# A minibinder against UPF0145 protein KKC1_16190

The starting design is a 68-residue minibinder modelled against UPF0145 protein KKC1_16190 from Clostridia. All structures and binding effects described here are computed predictions, not laboratory measurements.

Target: MILETCELKQDYEVLGLVKGSRVRAVNALNDMTSALKNIIGGELGSYSKLLKETRDAVMDDMIKEAKALGADATIAVRFTSSQVAQGSAEIVVYGTAIKLKG

Starting design: SPEEDREFRRIGRRVARLARRRARRTGETIEVVLIRPDGSYGMVSLPPDAPDDDEAYANEMLAQAKAQ

Here is the predicted structure of the unmutated complex.
């Protein structure tokens, strides 16, 4: 069964939804947001590294899924978070894996 | 390789154009990730008013992928 929109039938094929996720402490995420508002020297460097590591990890997972499907690209990529339990949040990236026709 | 770079840019231009069309139609910014065979990737954000410069978007994604 092919799940396609009118947009997709001439230019590309949708291969599926792909995603990556990581669970992080909510206080660490809140601290990262606050740090952007109240920048401090060396401590900002640590927060920037944590943000990058988390973003890279969820991206790598999503990309592994896209490669496994044979995708050329992932479009409509979104980052979101949701609380999993007290003090924890899940950071999610997701997108639509596509294969270009011709 | 130079051939892989040319192919990546060609696909990048096509995907960027598709994303811009979607962004204009929906009114939403569309995030695009383009993936090289080795797993490196580039990413661009295309708001509804993104300039019609798909070569620039493809070059940006290639530069990002090569920096990995």
């Amino acid at each position: 069964m092919i799940l396609e929109t009118c947009e997709l039938k001439q230019d590309y094929e949708v291969l599926g939804l792909v995603k990556g996720s990581r669970v992080r402490a909510v206080n660490a995420l809140n601290d990262m947001t606050s740090a952007l508002k109240n920048i401090i020297g060396g401590e900002l460097g640590s927060y920037s590294k944590l943000l990058k590591e988390t973003r890279d990890a969820v991206m790598d997972d999503m990309i592994k899924e896209a490669k496994a499907l044979g995708a050329d690209a992932t479009i409509a990529v979104r980052f979101t978070s949701s609380q999993v339990a007290q003090g924890s949040a899940e950071i999610v990236v997701y997108g639509t894996a596509i294969k270009l026709k011709g | 390789s130079p051939e892989e770079d040319r192919e990546f840019r060609r696909i990048g231009r096509r995907v960027a154009r598709l994303a811009r069309r979607r962004a204009r139609r929906t009114g939403e910014t569309i995030e695009v990730v383009l993936i090289r065979p080795d797993g490196s990737y580039g990413m661009v954000s295309l708001p509804p008013d993104a300039p019609d410069d798909d070569e620039a978007y493809a070059n940006e994604m290639l530069a990002q992928a090569k920096a990995q």

The binder's strand 1 runs along target residues 73–77, with backbone hydrogen bonds from E31 and V33. Its helix 1 rests I11, R14 and V15 against target L100, while L18 and R22 reach target Y12. On the binder's sheet, V33, I35, Y41 and M43 cover a hydrophobic patch formed by target M59, I63 and V77.

Each step makes one or more swaps in the parent, meaning the best binder so far. Swaps carry forward only when the variant improves on it.

## Helix 1 and the middle of strand 1

Step 1 is L18->V/V33->L, and its predicted effect is to weaken binding. In the parent, L18 lies against target D11 and Y12, and V33 against target M59 and V77. The variant has no reliable pose. Shorter reach from the helix or extra bulk on the strand could each be responsible.

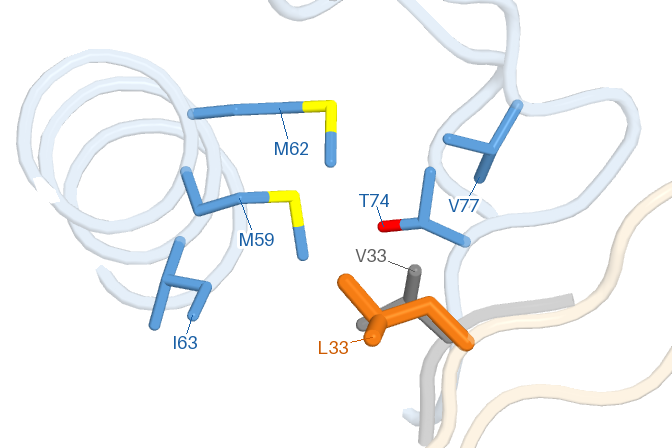
V33->L near target M59, I63 and V77, with the old side chain gray, the new one orange and target residues blue. Only one of the repeated predictions is pictured each time, with dashes for its possible hydrogen bonds; some don't hold up in repeat predictions, and the text doesn't count them.

In step 2, the L18->I/V33->I/L34->V variant, the binder's modelled hold on the target is weaker. These swaps keep hydrophobic character but change the shapes offered to target Y12, M59, V77 and A73, the last being the partner of binder L34. Shape may therefore matter, although no dependable pose shows where.

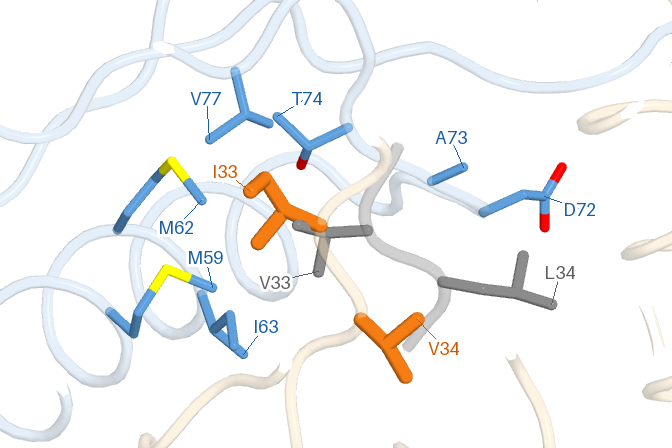
V33->I/L34->V laid onto the parent's pose, beside target M59, A73 and V77.

In step 3, it would seem that R22->E/V33->I/L34->V leaves predicted affinity lower. Binder R22 hydrogen-bonds to target Y12 in the parent, and glutamate is shorter and opposite in charge. With the pose uncertain and the strand swaps of step 2 repeated, the loss cannot be pinned on that reversal.

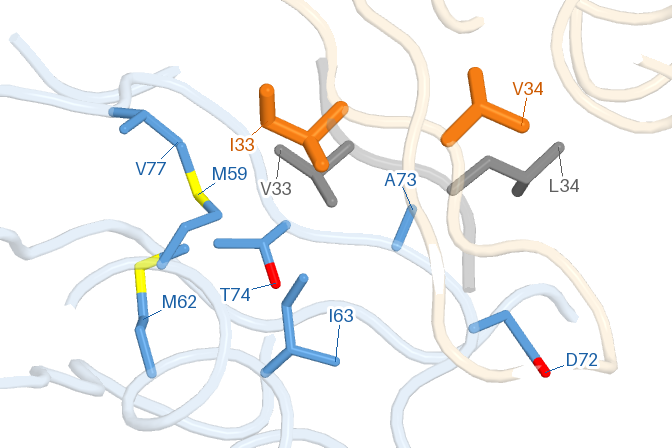
V33->I/L34->V with target M59, A73, T74 and V77.

Step 4 assesses I35->K, and the variant is predicted to bind less strongly than the parent. Binder I35 sits against target I63. The lysine cannot be placed reliably, but this lone swap suggests that a flexible, charged side chain is a poor substitute on the hydrophobic face of the target's helix.

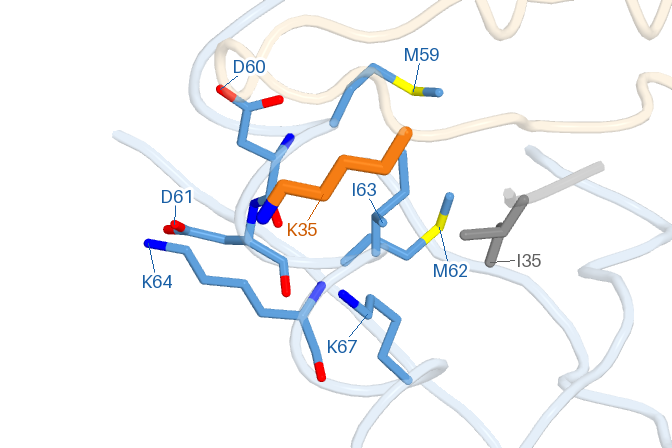
I35->K laid onto the parent's pose, near target D60, I63 and K67.

## The helix, the sheet and the flanking loops

What R14->L/I30->W/P37->Q does to computed binding in step 5 is weaken it. The parent's R14 leans on target L100 and hydrogen-bonds to the backbone of target K101, a bond that a leucine side chain cannot make. Binder I30 only grazes target A76, and the backbone of P37 bonds to target K67. Without a trustworthy pose, a lost bond, a bulky ring and a looser loop are all possible causes.

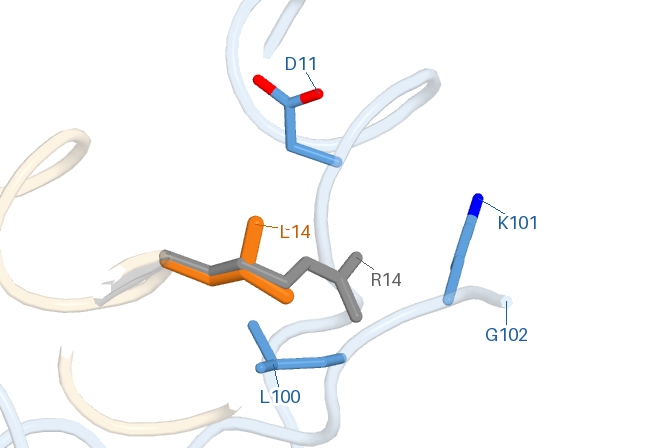
R14->L laid onto the parent's pose, beside target D11, L100 and K101.

With R22->K/V33->M in step 6, the binder's predicted grip is weaker. Lysine keeps the charge at position 22 but may miss the hydrogen bond to target Y12. Methionine puts a long, flexible chain where compact valine meets target M59 and V77. Both explanations are tentative, since the variant's placement is unresolved.

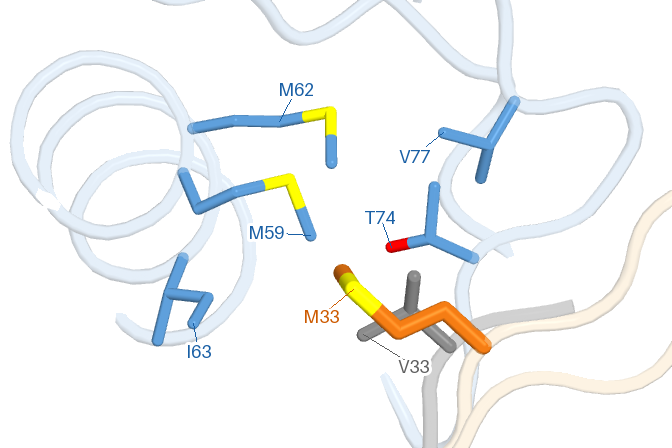
V33->M among target M59, I63 and V77.

Step 7, R14->D/R25->H/D38->W, appears to leave computed affinity lower. In the parent, R25 has no lasting target contact and D38 only brushes target K67, so suspicion falls on position 14. Aspartate is probably too short to reach target K101 and may be repelled by target D11, though there is no firm pose to check.

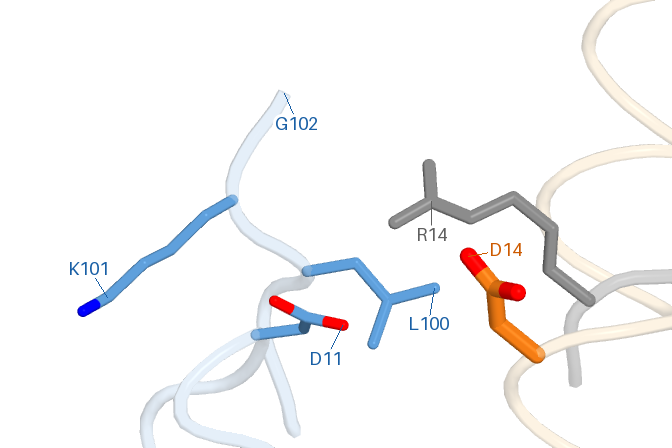
R14->D with target D11, L100 and K101.

Step 8 tests V15->S/I35->V/D38->Y, which is expected to bind less strongly than the parent. Serine puts a polar group where binder V15 meets target A73 and L100, and valine trims the side chain facing target I63. The model settles on no clear pose. Thinner hydrophobic packing is plausible, but the new loop tyrosine may contribute.

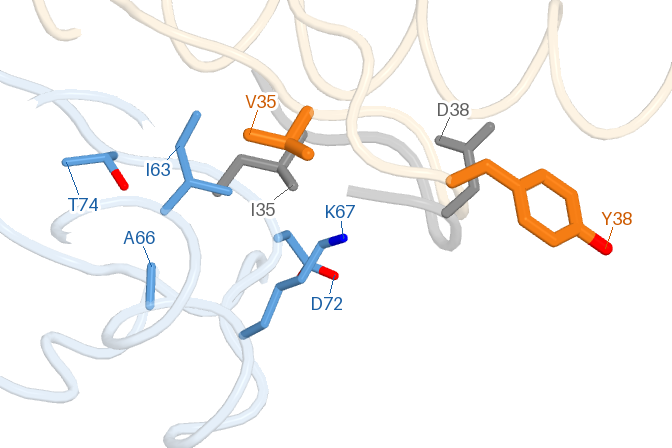
I35->V/D38->Y near target I63, A66 and K67.

In step 9, the modelled effect of E28->A/Y41->R is to weaken binding. Alanine cannot keep the salt bridge from binder E28 to target R78, and arginine brings charge to where the Y41 ring covers target M59 and I63. Either change could account for the result, and the pose is too uncertain to separate them.

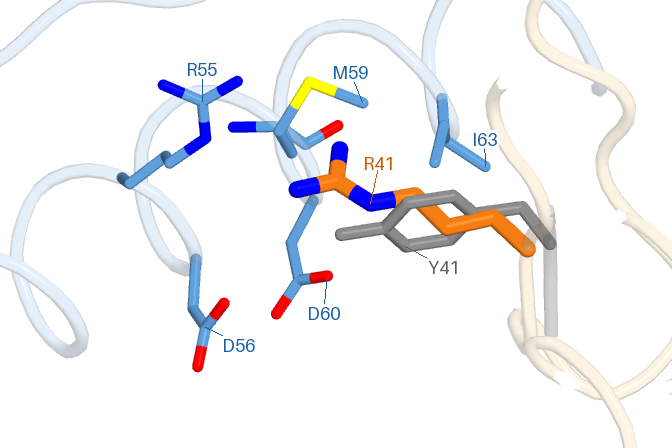
Y41->R laid onto the parent's pose, by target M59, D60 and I63.

In the I30->Y/P37->D variant of step 10, the computed hold on the target is weaker. Binder I30 is marginal to target A76, and P37 bonds to target K67 through its backbone, as aspartate also could. These contacts do not explain the loss, and the variant yields no reliable pose.

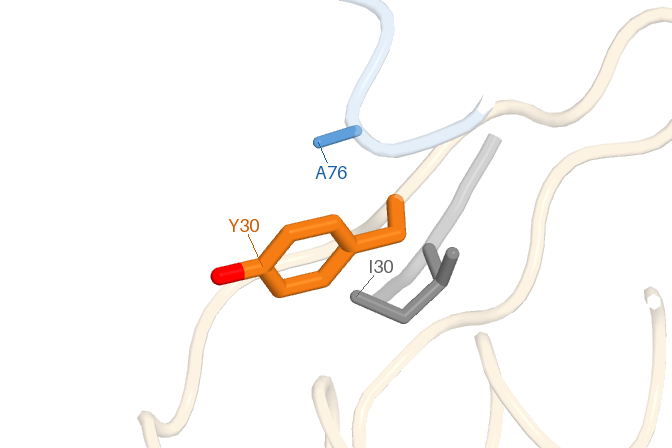
I30->Y beside target A76.

## Along helix 1 and into strand 1

In step 11, it would seem that R22->L leaves predicted affinity far higher. Binder position 22 gives up its hydrogen bond to target Y12 and instead nestles against target L3. The likely reason is that burying a hydrophobic side chain here is worth more than a polar bond for which water competes. This variant becomes the parent.

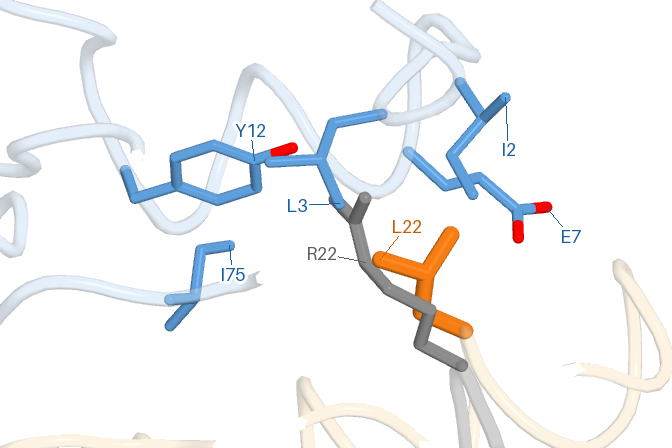
R22->L with target I2, L3 and Y12.

Step 12 assesses R14->Q/V15->Y/T26->F, and the variant is predicted to bind far less strongly than the parent. In that parent, R14 bonds to the backbone of target K101 and G102, V15 sits on target A73 and L100, and T26 touches target I2. No convincing pose emerges. The aromatic rings may crowd sites that suit small residues, while glutamine lacks arginine's reach and charge.

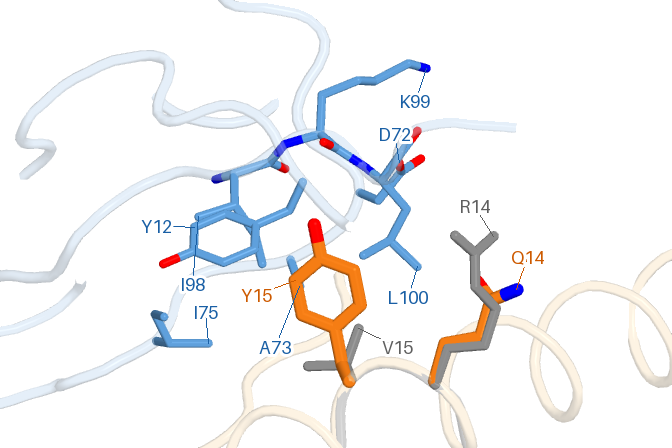
R14->Q/V15->Y laid onto the parent's pose, near target Y12, A73 and L100.

What E31->P/R36->A does to predicted binding in step 13 is strengthen it. Binder P31 keeps the backbone hydrogen bonding to target A76 and V77, and now packs against A76 as well as V77. Proline can still accept hydrogen bonds through its carbonyl, and its ring may steady the start of the strand. Binder A36 skims target K67, I35 gains target A73, and V33 loses target V77. Neither swap can be credited alone, and both carry forward.

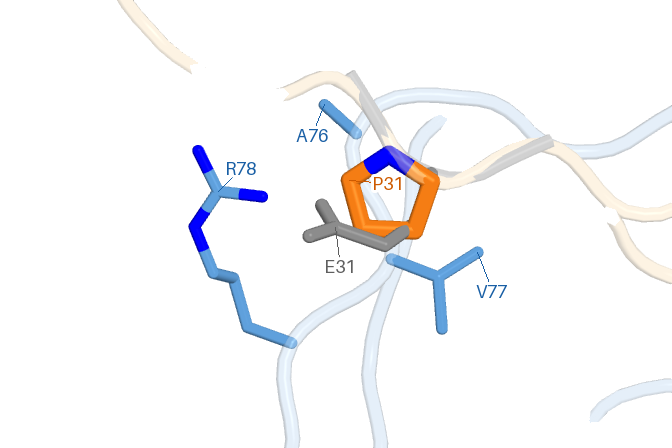
E31->P alongside target A76, V77 and R78.

## The sheet face and the middle of helix 1

In step 14, the R14->I/Y41->I variant, the binder's modelled hold is far weaker. Isoleucine can reproduce neither the hydrogen bond from binder R14 to target K101 nor the broad ring that Y41 lays over target M59 and I63. Hydrophobicity alone seems insufficient for at least one of these sites, though the variant cannot be placed with confidence.

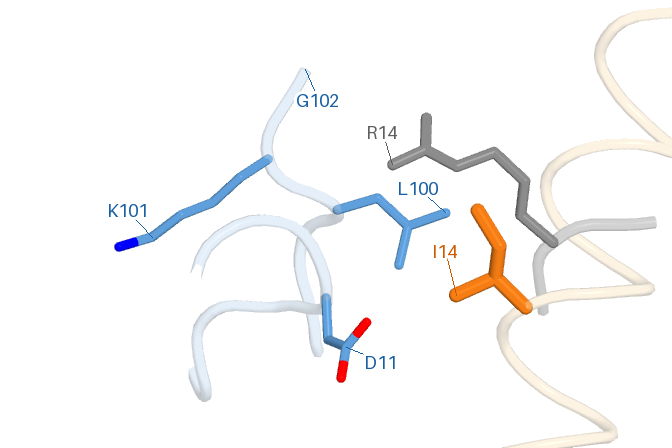
R14->I near target D11, L100 and K101.

Step 15, V33->L alone, appears to leave computed affinity far lower. The backbone bond to target T74 survives, but the side chain shifts from target M59 to I63, and binder I35 loses its contact with target A73. Leucine probably fits this spot poorly and disturbs the neighbouring packing. That may also bear on step 1, which includes the same swap.

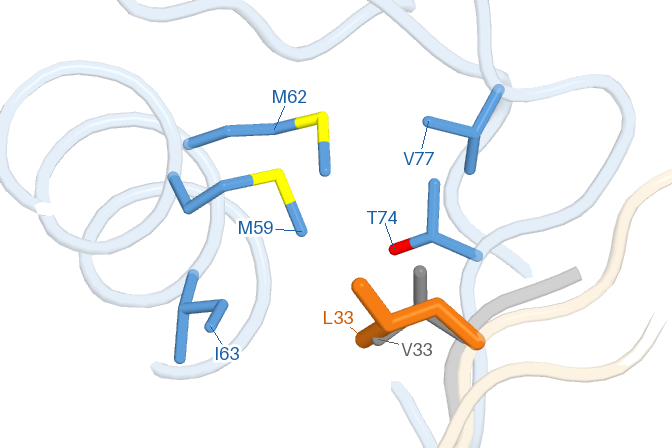
V33->L with target M59, I63 and T74.

Step 16 tests I11->R/L18->I/V32->A, which is predicted to bind more strongly than the parent. Binder R11 forms a salt bridge with target D72 while still lying against target L100, so arginine offers both a charged tip and a nonpolar stem. Binder I18 stays on target Y12, and R14 gains a bond to the backbone of target D11. Meanwhile, binder A32 only grazes target T74 and I75, and V33 loses target M59. The salt bridge is an appealing explanation, but no variant isolates it. All three swaps pass into the new parent.

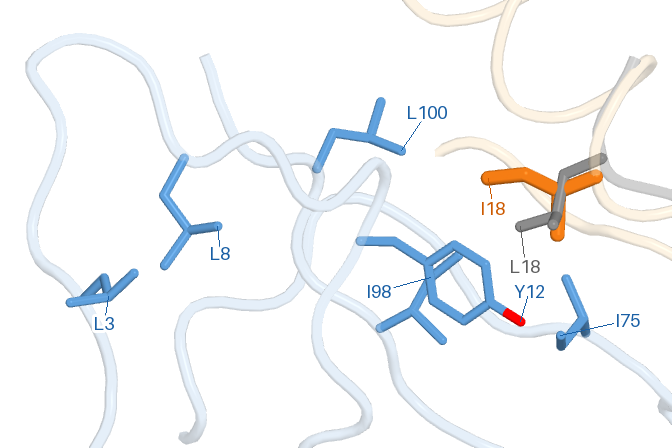
L18->I among target L8, Y12, I75 and I98.

In step 17, the computed effect of R11->L/V33->H/Y41->H is to weaken binding greatly. Binder L11 keeps target L100 but loses the salt bridge to target D72, and H41 keeps target I63 but loses M59. Binder H33 touches target M59, I63 and V77 and adds a hydrogen bond to T74. Elsewhere, binder R14 trades packing on target L100 for a salt bridge with target D11, A32 gains target I75, and M43 leaves target V77. The new contacts evidently do not compensate, perhaps because polar histidine is costly to bury in this hydrophobic patch.

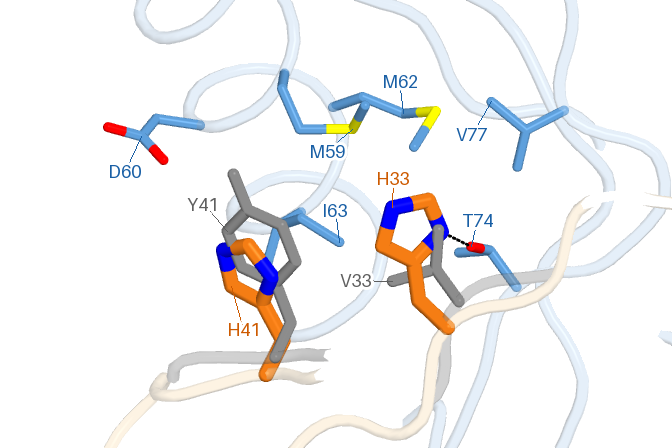
V33->H/Y41->H with target M59, I63, T74 and V77.

With V33->N/G39->D in step 18, the binder's predicted hold is far weaker. In the parent, V33 pairs with the backbone of target T74, and G39 lies at the fringe of target I63 and K67. Asparagine is polar and favors strands less than valine does, while aspartate adds bulk and charge where there was no side chain. Either might unsettle the sheet, but no dependable pose shows how.

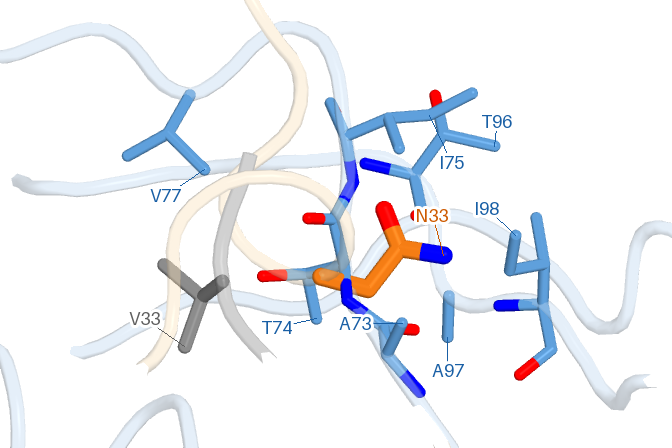
V33->N laid onto the parent's pose, beside target A73, T74, I75 and V77.

## The whole interface

The best design is the variant from step 16, which is predicted to bind far better than the start and has a confidently modelled interface. It carries I11->R/L18->I/R22->L/E31->P/V32->A/R36->A.

Final design: SPEEDREFRRRGRRVARIARRLARRTGETIPAVLIAPDGSYGMVSLPPDAPDDDEAYANEMLAQAKAQ

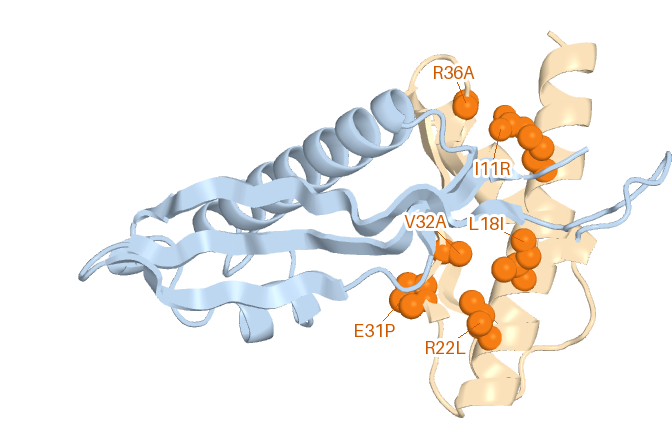
The final complex, with the target pale blue, the binder pale orange and side chains that differ from the start as orange spheres.

## What this target wants from a binder

The predictions favor a binder strand that pairs with the target's backbone, here P31 with target A76 and V77, V33 with target T74, and I35 with target D72. Valine at 33 and isoleucine at 35, both hydrophobic and beta-branched, suit that strand. Beside it, aromatic Y41 covers target M59 and I63, and M43 covers target V77. In the binder's loops, acidic E28 pairs with target R78, and the backbone of P37 bonds to target K67.

On the binder's helix, the predictions favor arginines at 11 and 14, which rest on target L100 while reaching target D72 and nearby backbone, respectively. A small hydrophobic residue fits at 15, and an aliphatic one at 18 meets target Y12. Leucine at 22 is the only gain traced to a single swap, although its contact with target L3 is not among those seen in the final model.

The clearest things to avoid are leucine at binder position 33 and lysine at 35, each of which lowers predicted binding alone. Every other variant that replaces V33, and every one that replaces R14, V15 or Y41, also fares worse, but those swaps come in combinations, so their individual costs remain uncertain.